# Side-chain swaps in a minibinder against a Cellulomonas polyketide cyclase family protein

The target was a Cellulomonas protein annotated as polyketide cyclase / dehydrase and lipid transport.

Target sequence: MAPPGWVAVDLTVVCVGPETRSRLGVRMPDGSVVKVTGPVPREGTRLLREFRRAVYRPRLGTWFTARVAVEAAGRISIEVDYENAPLMEFAPEAWREDLRRFPRDPEHLPDWLRGRATPPAHRTSGGAR

Starting binder sequence: NNDEDLKVLVLVDIDGDKILKIIVRAKGMPEEQKEETKKVIKKTSKWLIRLVKFLLKVILGIN

Co-folded model of the target and the binder:
Amino acid sequence: MAPPGWVAVDLTVVCVGPETRSRLGVRMPDGSVVKVTGPVPREGTRLLREFRRAVYRPRLGTWFTARVAVEAAGRISIEVDYENAPLMEFAPEAWREDLRRFPRDPEHLPDWLRGRATPPAHRTSGGAR
Amino acid sequence: NNDEDLKVLVLVDIDGDKILKIIVRAKGMPEEQKEETKKVIKKTSKWLIRLVKFLLKVILGIN
Repeated sequence: MAPPGWVAVDLTVVCVGPETRSRLGVRMPDGSVVKVTGPVPREGTRLLREFRRAVYRPRLGTWFTARVAVEAAGRISIEVDYENAPLMEFAPEAWREDLRRFPRDPEHLPDWLRGRATPPAHRTSGGAR
Repeated sequence: NNDEDLKVLVLVDIDGDKILKIIVRAKGMPEEQKEETKKVIKKTSKWLIRLVKFLLKVILGIN
């Protein structure tokens, strides 16, 4: 439930391999965001996962983060992000699985993702701390 | 500063009274992918509408 006077409601969904994470927030006129507590219902995240799969293209990939904004004024926007690291943390195995499911050619891998996609064969101590 | 990496407008008639405007944007989408992605978005506009209606019900507490 959104507080009175809200300007927009933002749903953020991040998909990495088998993992889906979501966050629901309400933007207020002063720019503040009220986080809505509780789980986002599965139907909403399922619809975004279906969209993610539908726009995948071999060698080019698909998006990692989707932001759906519903404005009180009636405008609706969906922004998908192919290049920026999600704000949520995922295990390296989840990233490798995602890139197995949705491969990209190396020229389309952001630097932060290229490091996470590298198998740890001879780099067992990387990031041990 | 690139809000126009990809922009697709989906217009949906609601009950004959109102056109719902849904704007889909992408950041960092490879250029080769843009035209095919626009086609997919237009073909799947029904799921976009379902998603928005679902979010409105959940967010507004209409259930």

All structures and binding effects described here were computed, and none was measured.

1. The first mutant carried Pro30→Ile in the binder loop after strand 2, where proline had rested against target Leu60 and His108. In the predictions, the swap appeared to boost binding, and the mutant became the reference. Ile30 kept the His108 contact, while binder Met29 reached target Arg57 and binder Thr44 reached target Phe51. Releasing proline's backbone constraint may have let the loop and the following helix settle differently.

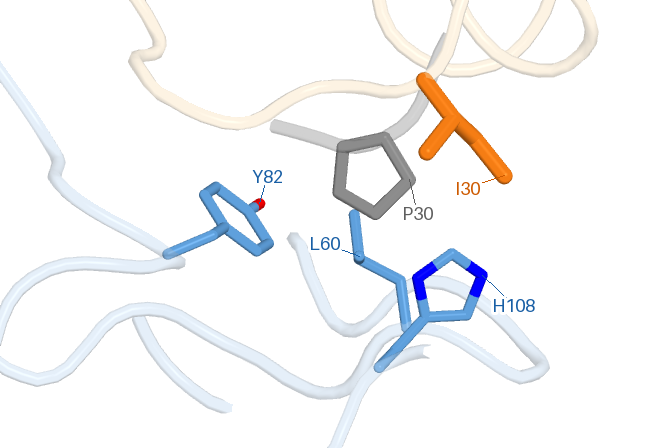
Pro30→Ile beside target Leu60, Tyr82 and His108, with the old side chain gray, the new one orange and target residues blue. These views use one predicted model apiece and draw its polar contacts as dashes; a bond that most other predictions lack is treated as absent in the text.

2. Val52→Ser changed a binder helix 2 residue that lay against target Ile76. Predicted binding after the swap was reduced, and the reference was kept. Serine only grazed Ile76, probably because a small hydroxyl side chain offered little surface to this aliphatic partner.

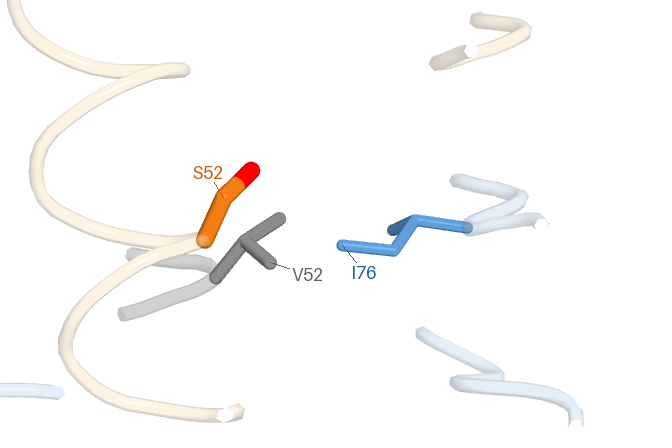
Val52→Ser beside target Ile76.

3. Ala26→Thr in binder strand 2 was combined with Leu56→Asn in helix 2. Alanine had lightly touched target Val80 and Tyr82, and leucine had brushed target Val70. The mutant's predicted binding fell short of the reference. Thr26 met both partners more fully, but Asn56 had no stable contact, and binder Leu20 and Leu55 lost target Ile76 and Leu11, respectively. The lost nonpolar packing may have outweighed the gain, though neither swap was isolated.

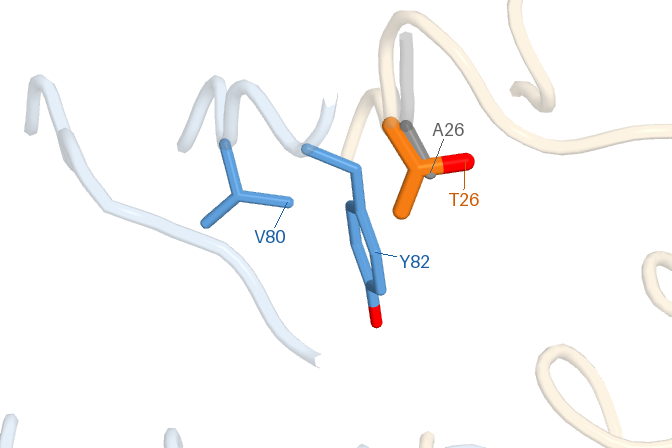
Ala26→Thr beside target Val80 and Tyr82.

4. Gly28→Ala in the binder loop accompanied Leu55→Ile in helix 2. Glycine had sat at the fringe of target Leu60, Tyr82 and Glu83, while leucine had packed against target Leu11 and Val68. Modelled with the target, the mutant was seemingly a far weaker binder and was discarded. It could not be placed reliably, so no contacts explained the result. Lost loop flexibility or poorly fitting β-branching in the helix could have been responsible.

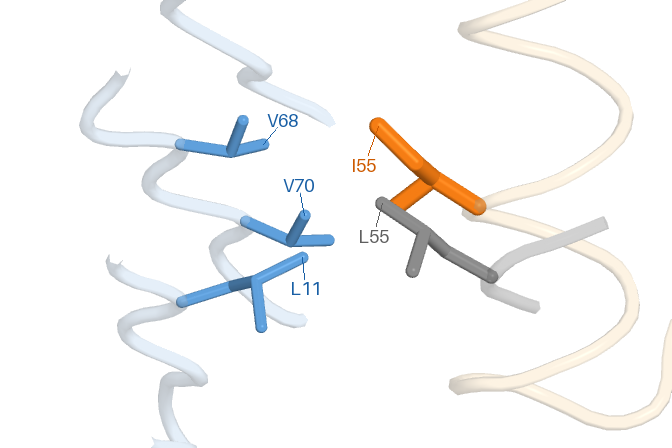
Leu55→Ile with target Leu11, Val68 and Val70.

5. Ile23→Leu in binder strand 2 was paired with Met29→Ser in the loop. The Ile23 backbone had hydrogen-bonded to target Ile76 and Ile78, and methionine had contacted target Arg57, Leu60 and Tyr82. Introducing the pair was predicted to lower binding sharply, and the reference stood. The binder shifted, with Leu23 now bonding to target Ile78 and Val80, a two-residue slip in strand pairing. Ser29 merely skimmed target His108. Losing the methionine anchor or isoleucine's strand preference might have permitted the slip.

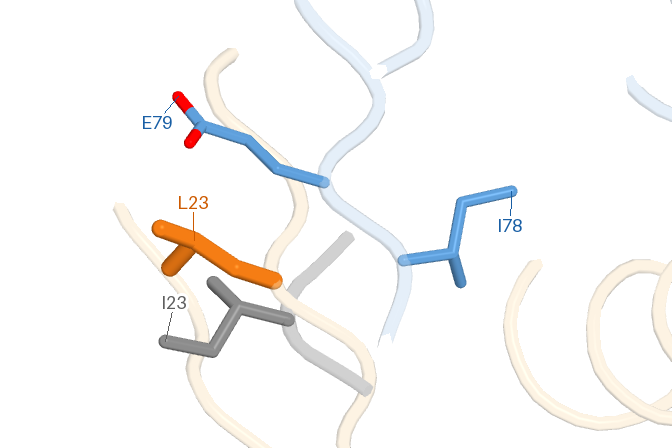
Ile23→Leu beside target Ile78 and Glu79, with the reference binder overlaid on the mutant's pose.

6. Val52→Lys returned to the binder helix 2 position facing target Ile76. According to the calculations, it appeared to compromise binding severely, and it was rejected. Lysine still reached Ile76, but the binder moved, and its Leu20, Ile22 and Ile23 lost their interactions with that residue. Together with the serine mutant, this suggested a site suited to a compact nonpolar side chain.

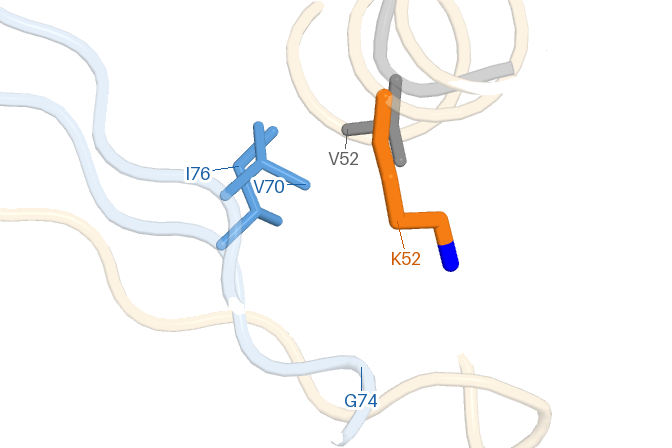
Val52→Lys beside target Val70, Gly74 and Ile76.

7. Ile41→Trp in binder helix 1 came with Trp47→Ile in helix 2. Isoleucine had only grazed target Val55, and tryptophan had leaned on target Leu47. Predicted binding after these swaps was reduced, so neither was retained. Trp41 found no lasting partner, while Ile47 contacted target Glu50 and Phe51 instead. The new ring apparently did not make up for the one removed, although the two effects could not be separated.

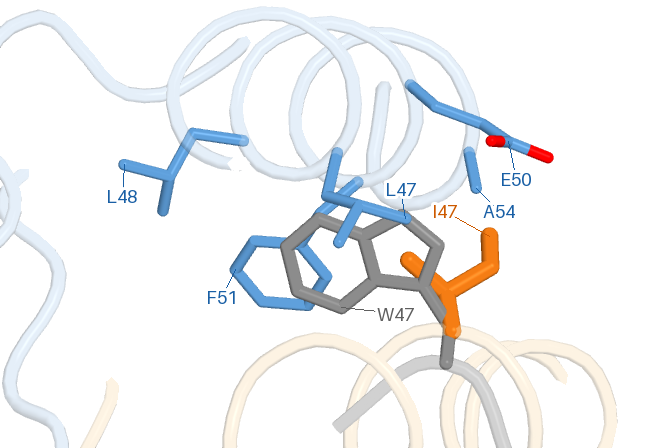
Trp47→Ile beside target Leu47, Leu48, Glu50, Phe51 and Ala54.

8. Ile41→Val shortened the binder residue that brushed target Val55, and Arg50→Asn replaced a helix 2 residue lying against target Leu47. In modelled binding, the mutant underperformed the reference and was dropped. Both contacts persisted, and binder Leu55 gained target Val70, so the contacts did not explain the decline. Removing a positive charge near target Glu43 and Glu50 was one possible cause.

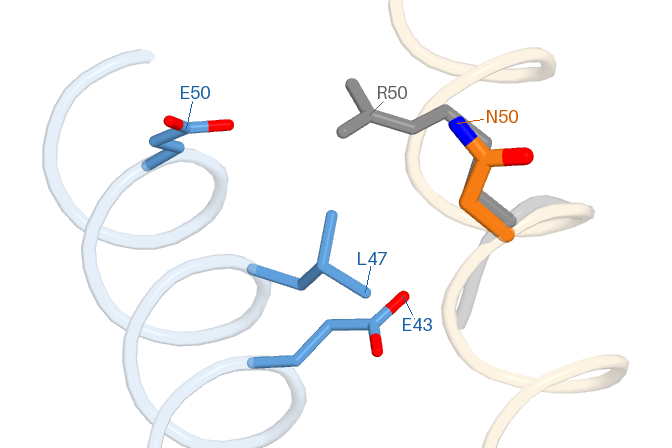
Arg50→Asn beside target Glu43, Leu47 and Glu50.

9. Ala26→Asn was combined with Arg50→Tyr. The binder's alanine had been in marginal contact with target Val80 and Tyr82, and its arginine had rested on target Leu47. In the modelled complex, the mutant was seemingly a much weaker binder, leaving the reference unchanged. Asn26 met Tyr82 and Tyr50 kept Leu47, but the pose changed and binder Ile22 lost target Ile76 and Ile78. Extra bulk at position 26 may have disturbed strand pairing, though the tyrosine could also have contributed.

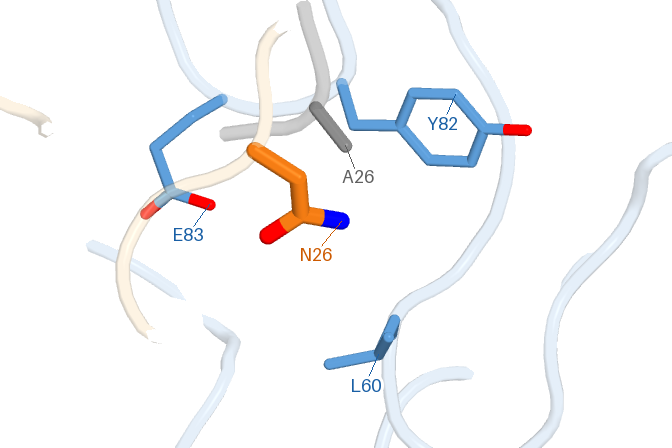
Ala26→Asn beside target Leu60, Tyr82 and Glu83, with the reference binder overlaid on the mutant's pose.

10. Gln33→Glu in binder helix 1 accompanied Leu48→Phe in helix 2. Glutamine had hydrogen-bonded to the backbone of target Pro58, and leucine had contacted target Phe51 and Ile78. Introducing both was predicted to raise binding, and this mutant became the reference. Glu33 formed a salt bridge with target Arg57, and binder Glu32 gained one with target Arg59. Phe48 retained Ile78, which binder Trp47 now also reached. Charge pairing with the basic loop and aromatic packing on the strand were both plausible contributors.

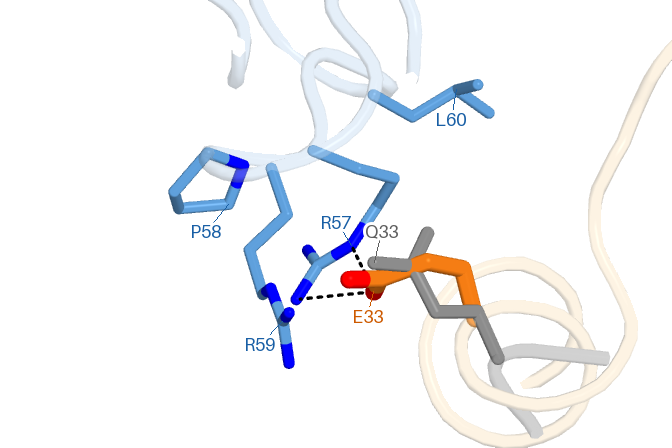
Gln33→Glu beside target Arg57, Pro58, Arg59 and Leu60.

11. Phe48→Ala and Lys57→Arg both altered binder helix 2, where phenylalanine had covered target Ile78 and lysine had formed a salt bridge with target Glu43. In the predictions, the pair appeared to compromise binding heavily and was not kept. Arg57 preserved the bridge and Ala48 still touched Ile78, but binder Ala26, Met29 and Glu33 lost packing contacts. A cavity left by the ring seemed the likelier cause, although it was not tested alone.

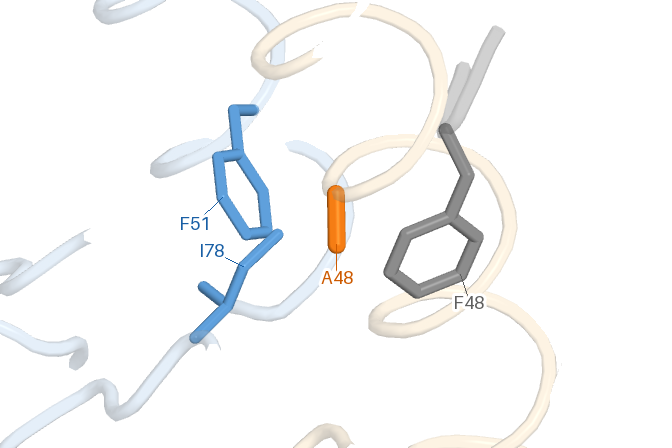
Phe48→Ala beside target Phe51 and Ile78, with the reference binder overlaid on the mutant's pose.

12. Asp13→Pro in binder strand 1 was paired with Leu56→Lys in helix 2. Neither old residue had a persistent target contact in the reference. Predicted binding after the swaps was improved, and the mutant took over as the reference. The new residues also stayed clear of the target, but binder Leu20 and Leu55 both gained target Ile76. Any benefit was probably indirect, through the binder's own conformation, and could not be assigned to either swap.

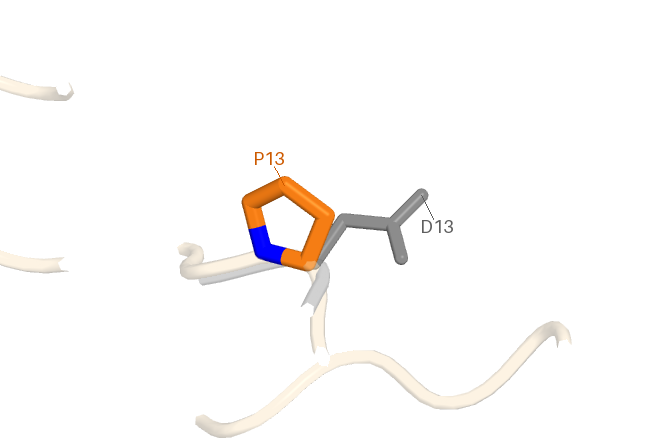
Asp13→Pro, with no target residue near enough to be drawn.

13. Leu6→Ile in binder strand 1 was combined with Val52→Ser. Leucine had made no regular target contact, and valine by now only brushed target Ile76. The mutant's predicted binding trailed the reference, which was retained. Neither new residue engaged the target, and binder Glu33, Val40 and Ile41 lost packing against target Arg57, Ala54 and Phe51, respectively. The result agreed with the earlier serine mutant, though Ile6 might have shared responsibility.

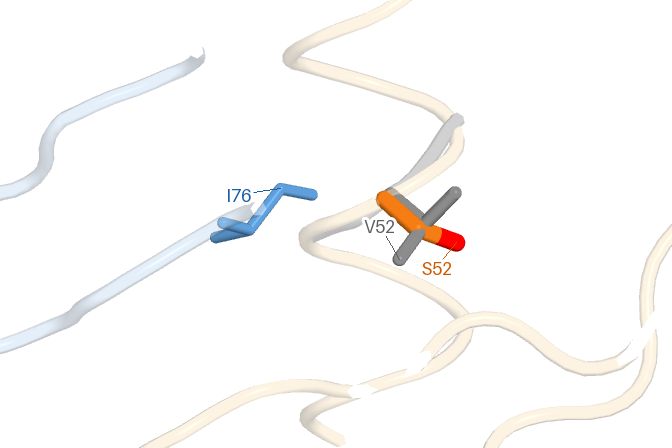
Val52→Ser beside target Ile76.

14. Leu6→Ile was next made alone, at the same binder position away from the interface. Modelled with the target, this mutant was seemingly a weaker binder and was set aside. Ile6 made no contact, yet binder Val40 and Ile41 again lost their partners, and binder Ile30 lost target Leu60. Those helix 1 losses therefore did not require Ser52, and perhaps reflected altered packing within the binder.

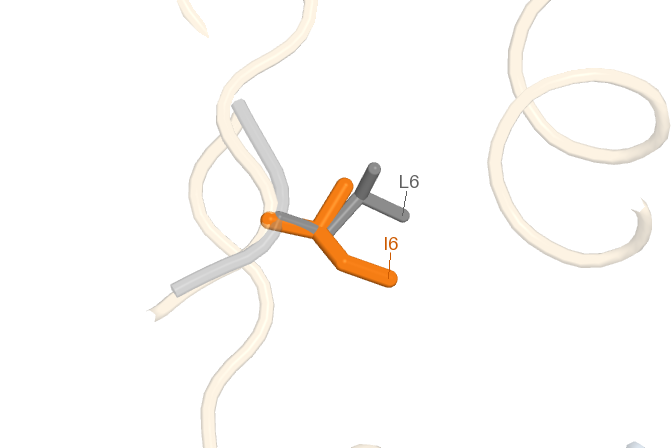
Leu6→Ile, with no target residue close enough to be shown.

15. Trp47→Asn and Ile59→Val were made together in binder helix 2. Tryptophan had spanned target Leu47, Phe51 and Ile78 and hydrogen-bonded to the Leu47 backbone, while isoleucine had contacted target Val9 and Val70. Introducing them was predicted to lower binding, and both were discarded. The binder repositioned, Asn47 kept only Leu47, and Val59 left Val70, lying against target Ala2, Trp6 and Val9 with a backbone hydrogen bond to Ala2. Both paired mutants lacking Trp47 had now fared worse, consistent with a role for its broad ring.

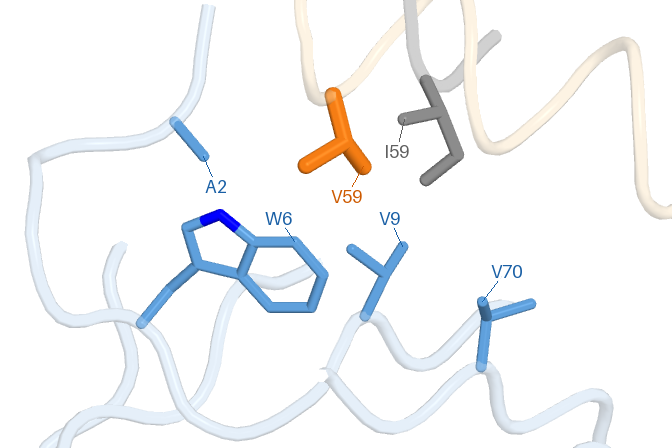
Ile59→Val beside target Ala2, Trp6, Val9 and Val70.

16. Val24→Met changed a binder strand 2 residue that sat against target Ile78. According to the calculations, the swap appeared to compromise binding greatly, and valine was kept. Methionine extended to target Phe51 and Val80 instead, while binder Lys27, Ile30 and Glu36 lost target Glu79, Leu60 and Arg57, respectively. The long, unbranched side chain probably crowded a space suited to a shorter one.

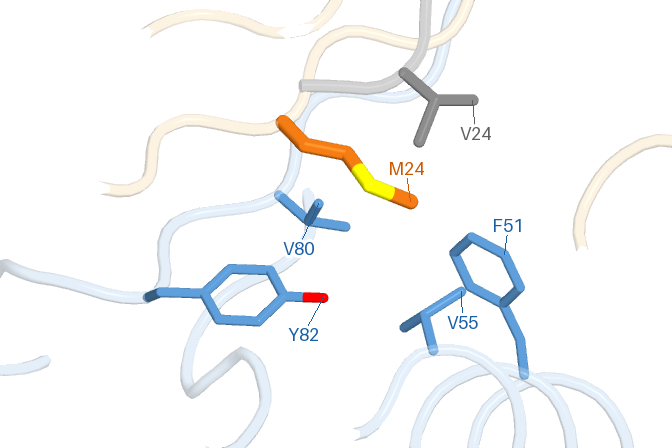
Val24→Met beside target Phe51, Val55, Val80 and Tyr82, with the reference binder overlaid on the mutant's pose.

17. Val24→Ile altered the same binder contact with target Ile78. Predicted binding after the swap was essentially unchanged, and the reference stayed. Isoleucine held Ile78, although binder Leu51 lost it. Compared with methionine, this suggested that the site tolerated an extra carbon when β-branching was preserved.

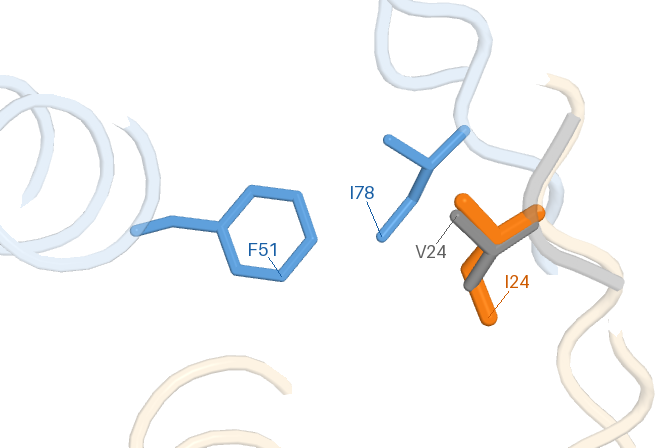
Val24→Ile beside target Phe51 and Ile78.

18. Glu36→Ile in binder helix 1 accompanied Ile62→Leu in helix 2. Glutamate had lain against target Arg57, and isoleucine against target Ala2 and Val9. The mutant's predicted binding fell far below the reference, and it was rejected. Ile36 still touched Arg57, but the binder was displaced, Leu62 moved to target Val36, and binder Ile22 and Val24 lost target Ile78. Either removing an acid beside the arginine or reshaping the helix end could have unsettled the pose.

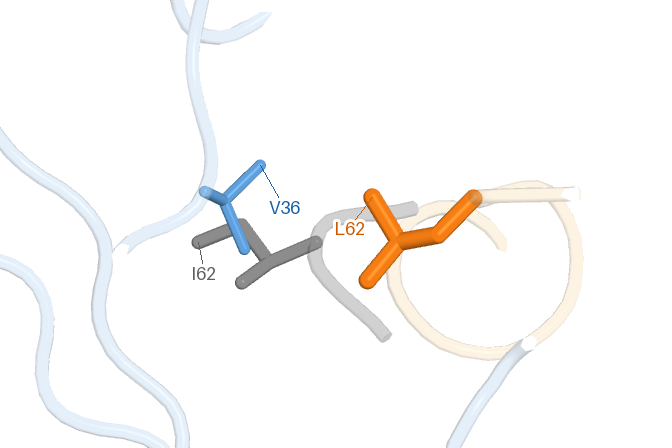
Ile62→Leu beside target Val36, with the reference binder overlaid on the mutant's pose.

The best design was mutant 12, carrying Asp13→Pro, Pro30→Ile, Gln33→Glu, Leu48→Phe and Leu56→Lys. Its interface was modelled with confidence, and its predicted binding far exceeded that of the starting binder.

Final binder sequence: NNDEDLKVLVLVPIDGDKILKIIVRAKGMIEEEKEETKKVIKKTSKWFIRLVKFLKKVILGIN

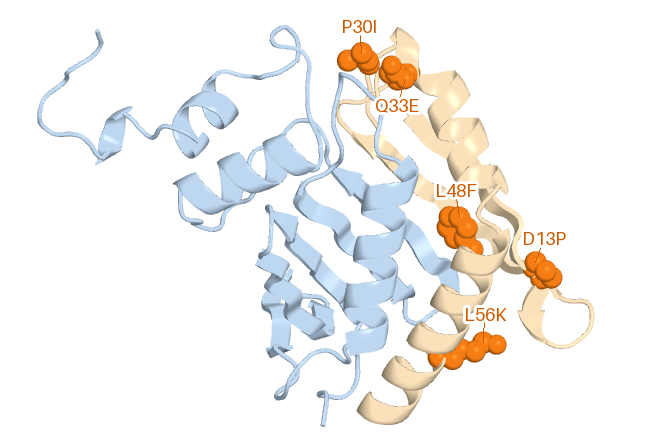
The final complex, with the target pale blue, the binder pale orange and side chains that differ from the start as orange spheres.

Overall, the predictions favored a binder strand paired in register with the target edge, with the backbones of binder Ile23, Arg25 and Lys27 bonding to target Ile78, Val80 and Tyr82. Binder Leu20, Ile22 and a β-branched Val or Ile at 24 covered target Ile76 and Ile78. Along binder helix 2, the models favored aromatics at 47 and 48, compact nonpolar Val52, and aliphatic Leu55, Ile59 and Ile62 against the patch that included target Val9, Val68 and Val70. Binder Met29 and Ile30 covered target Leu60. Complementary charges flanked this packing, with binder Glu33 and Glu36 at target Arg57, and binder Arg50 and Lys57 at target Glu50 and Glu43.

The clearest changes to avoid in the binder, each tested alone, were Ser or Lys at 52, Met at 24 and Ile at 6. Enlarging Ala26, shrinking Met29, Trp47 or Phe48, and removing the charge at 36 or 50 were also disfavored, though only within paired swaps.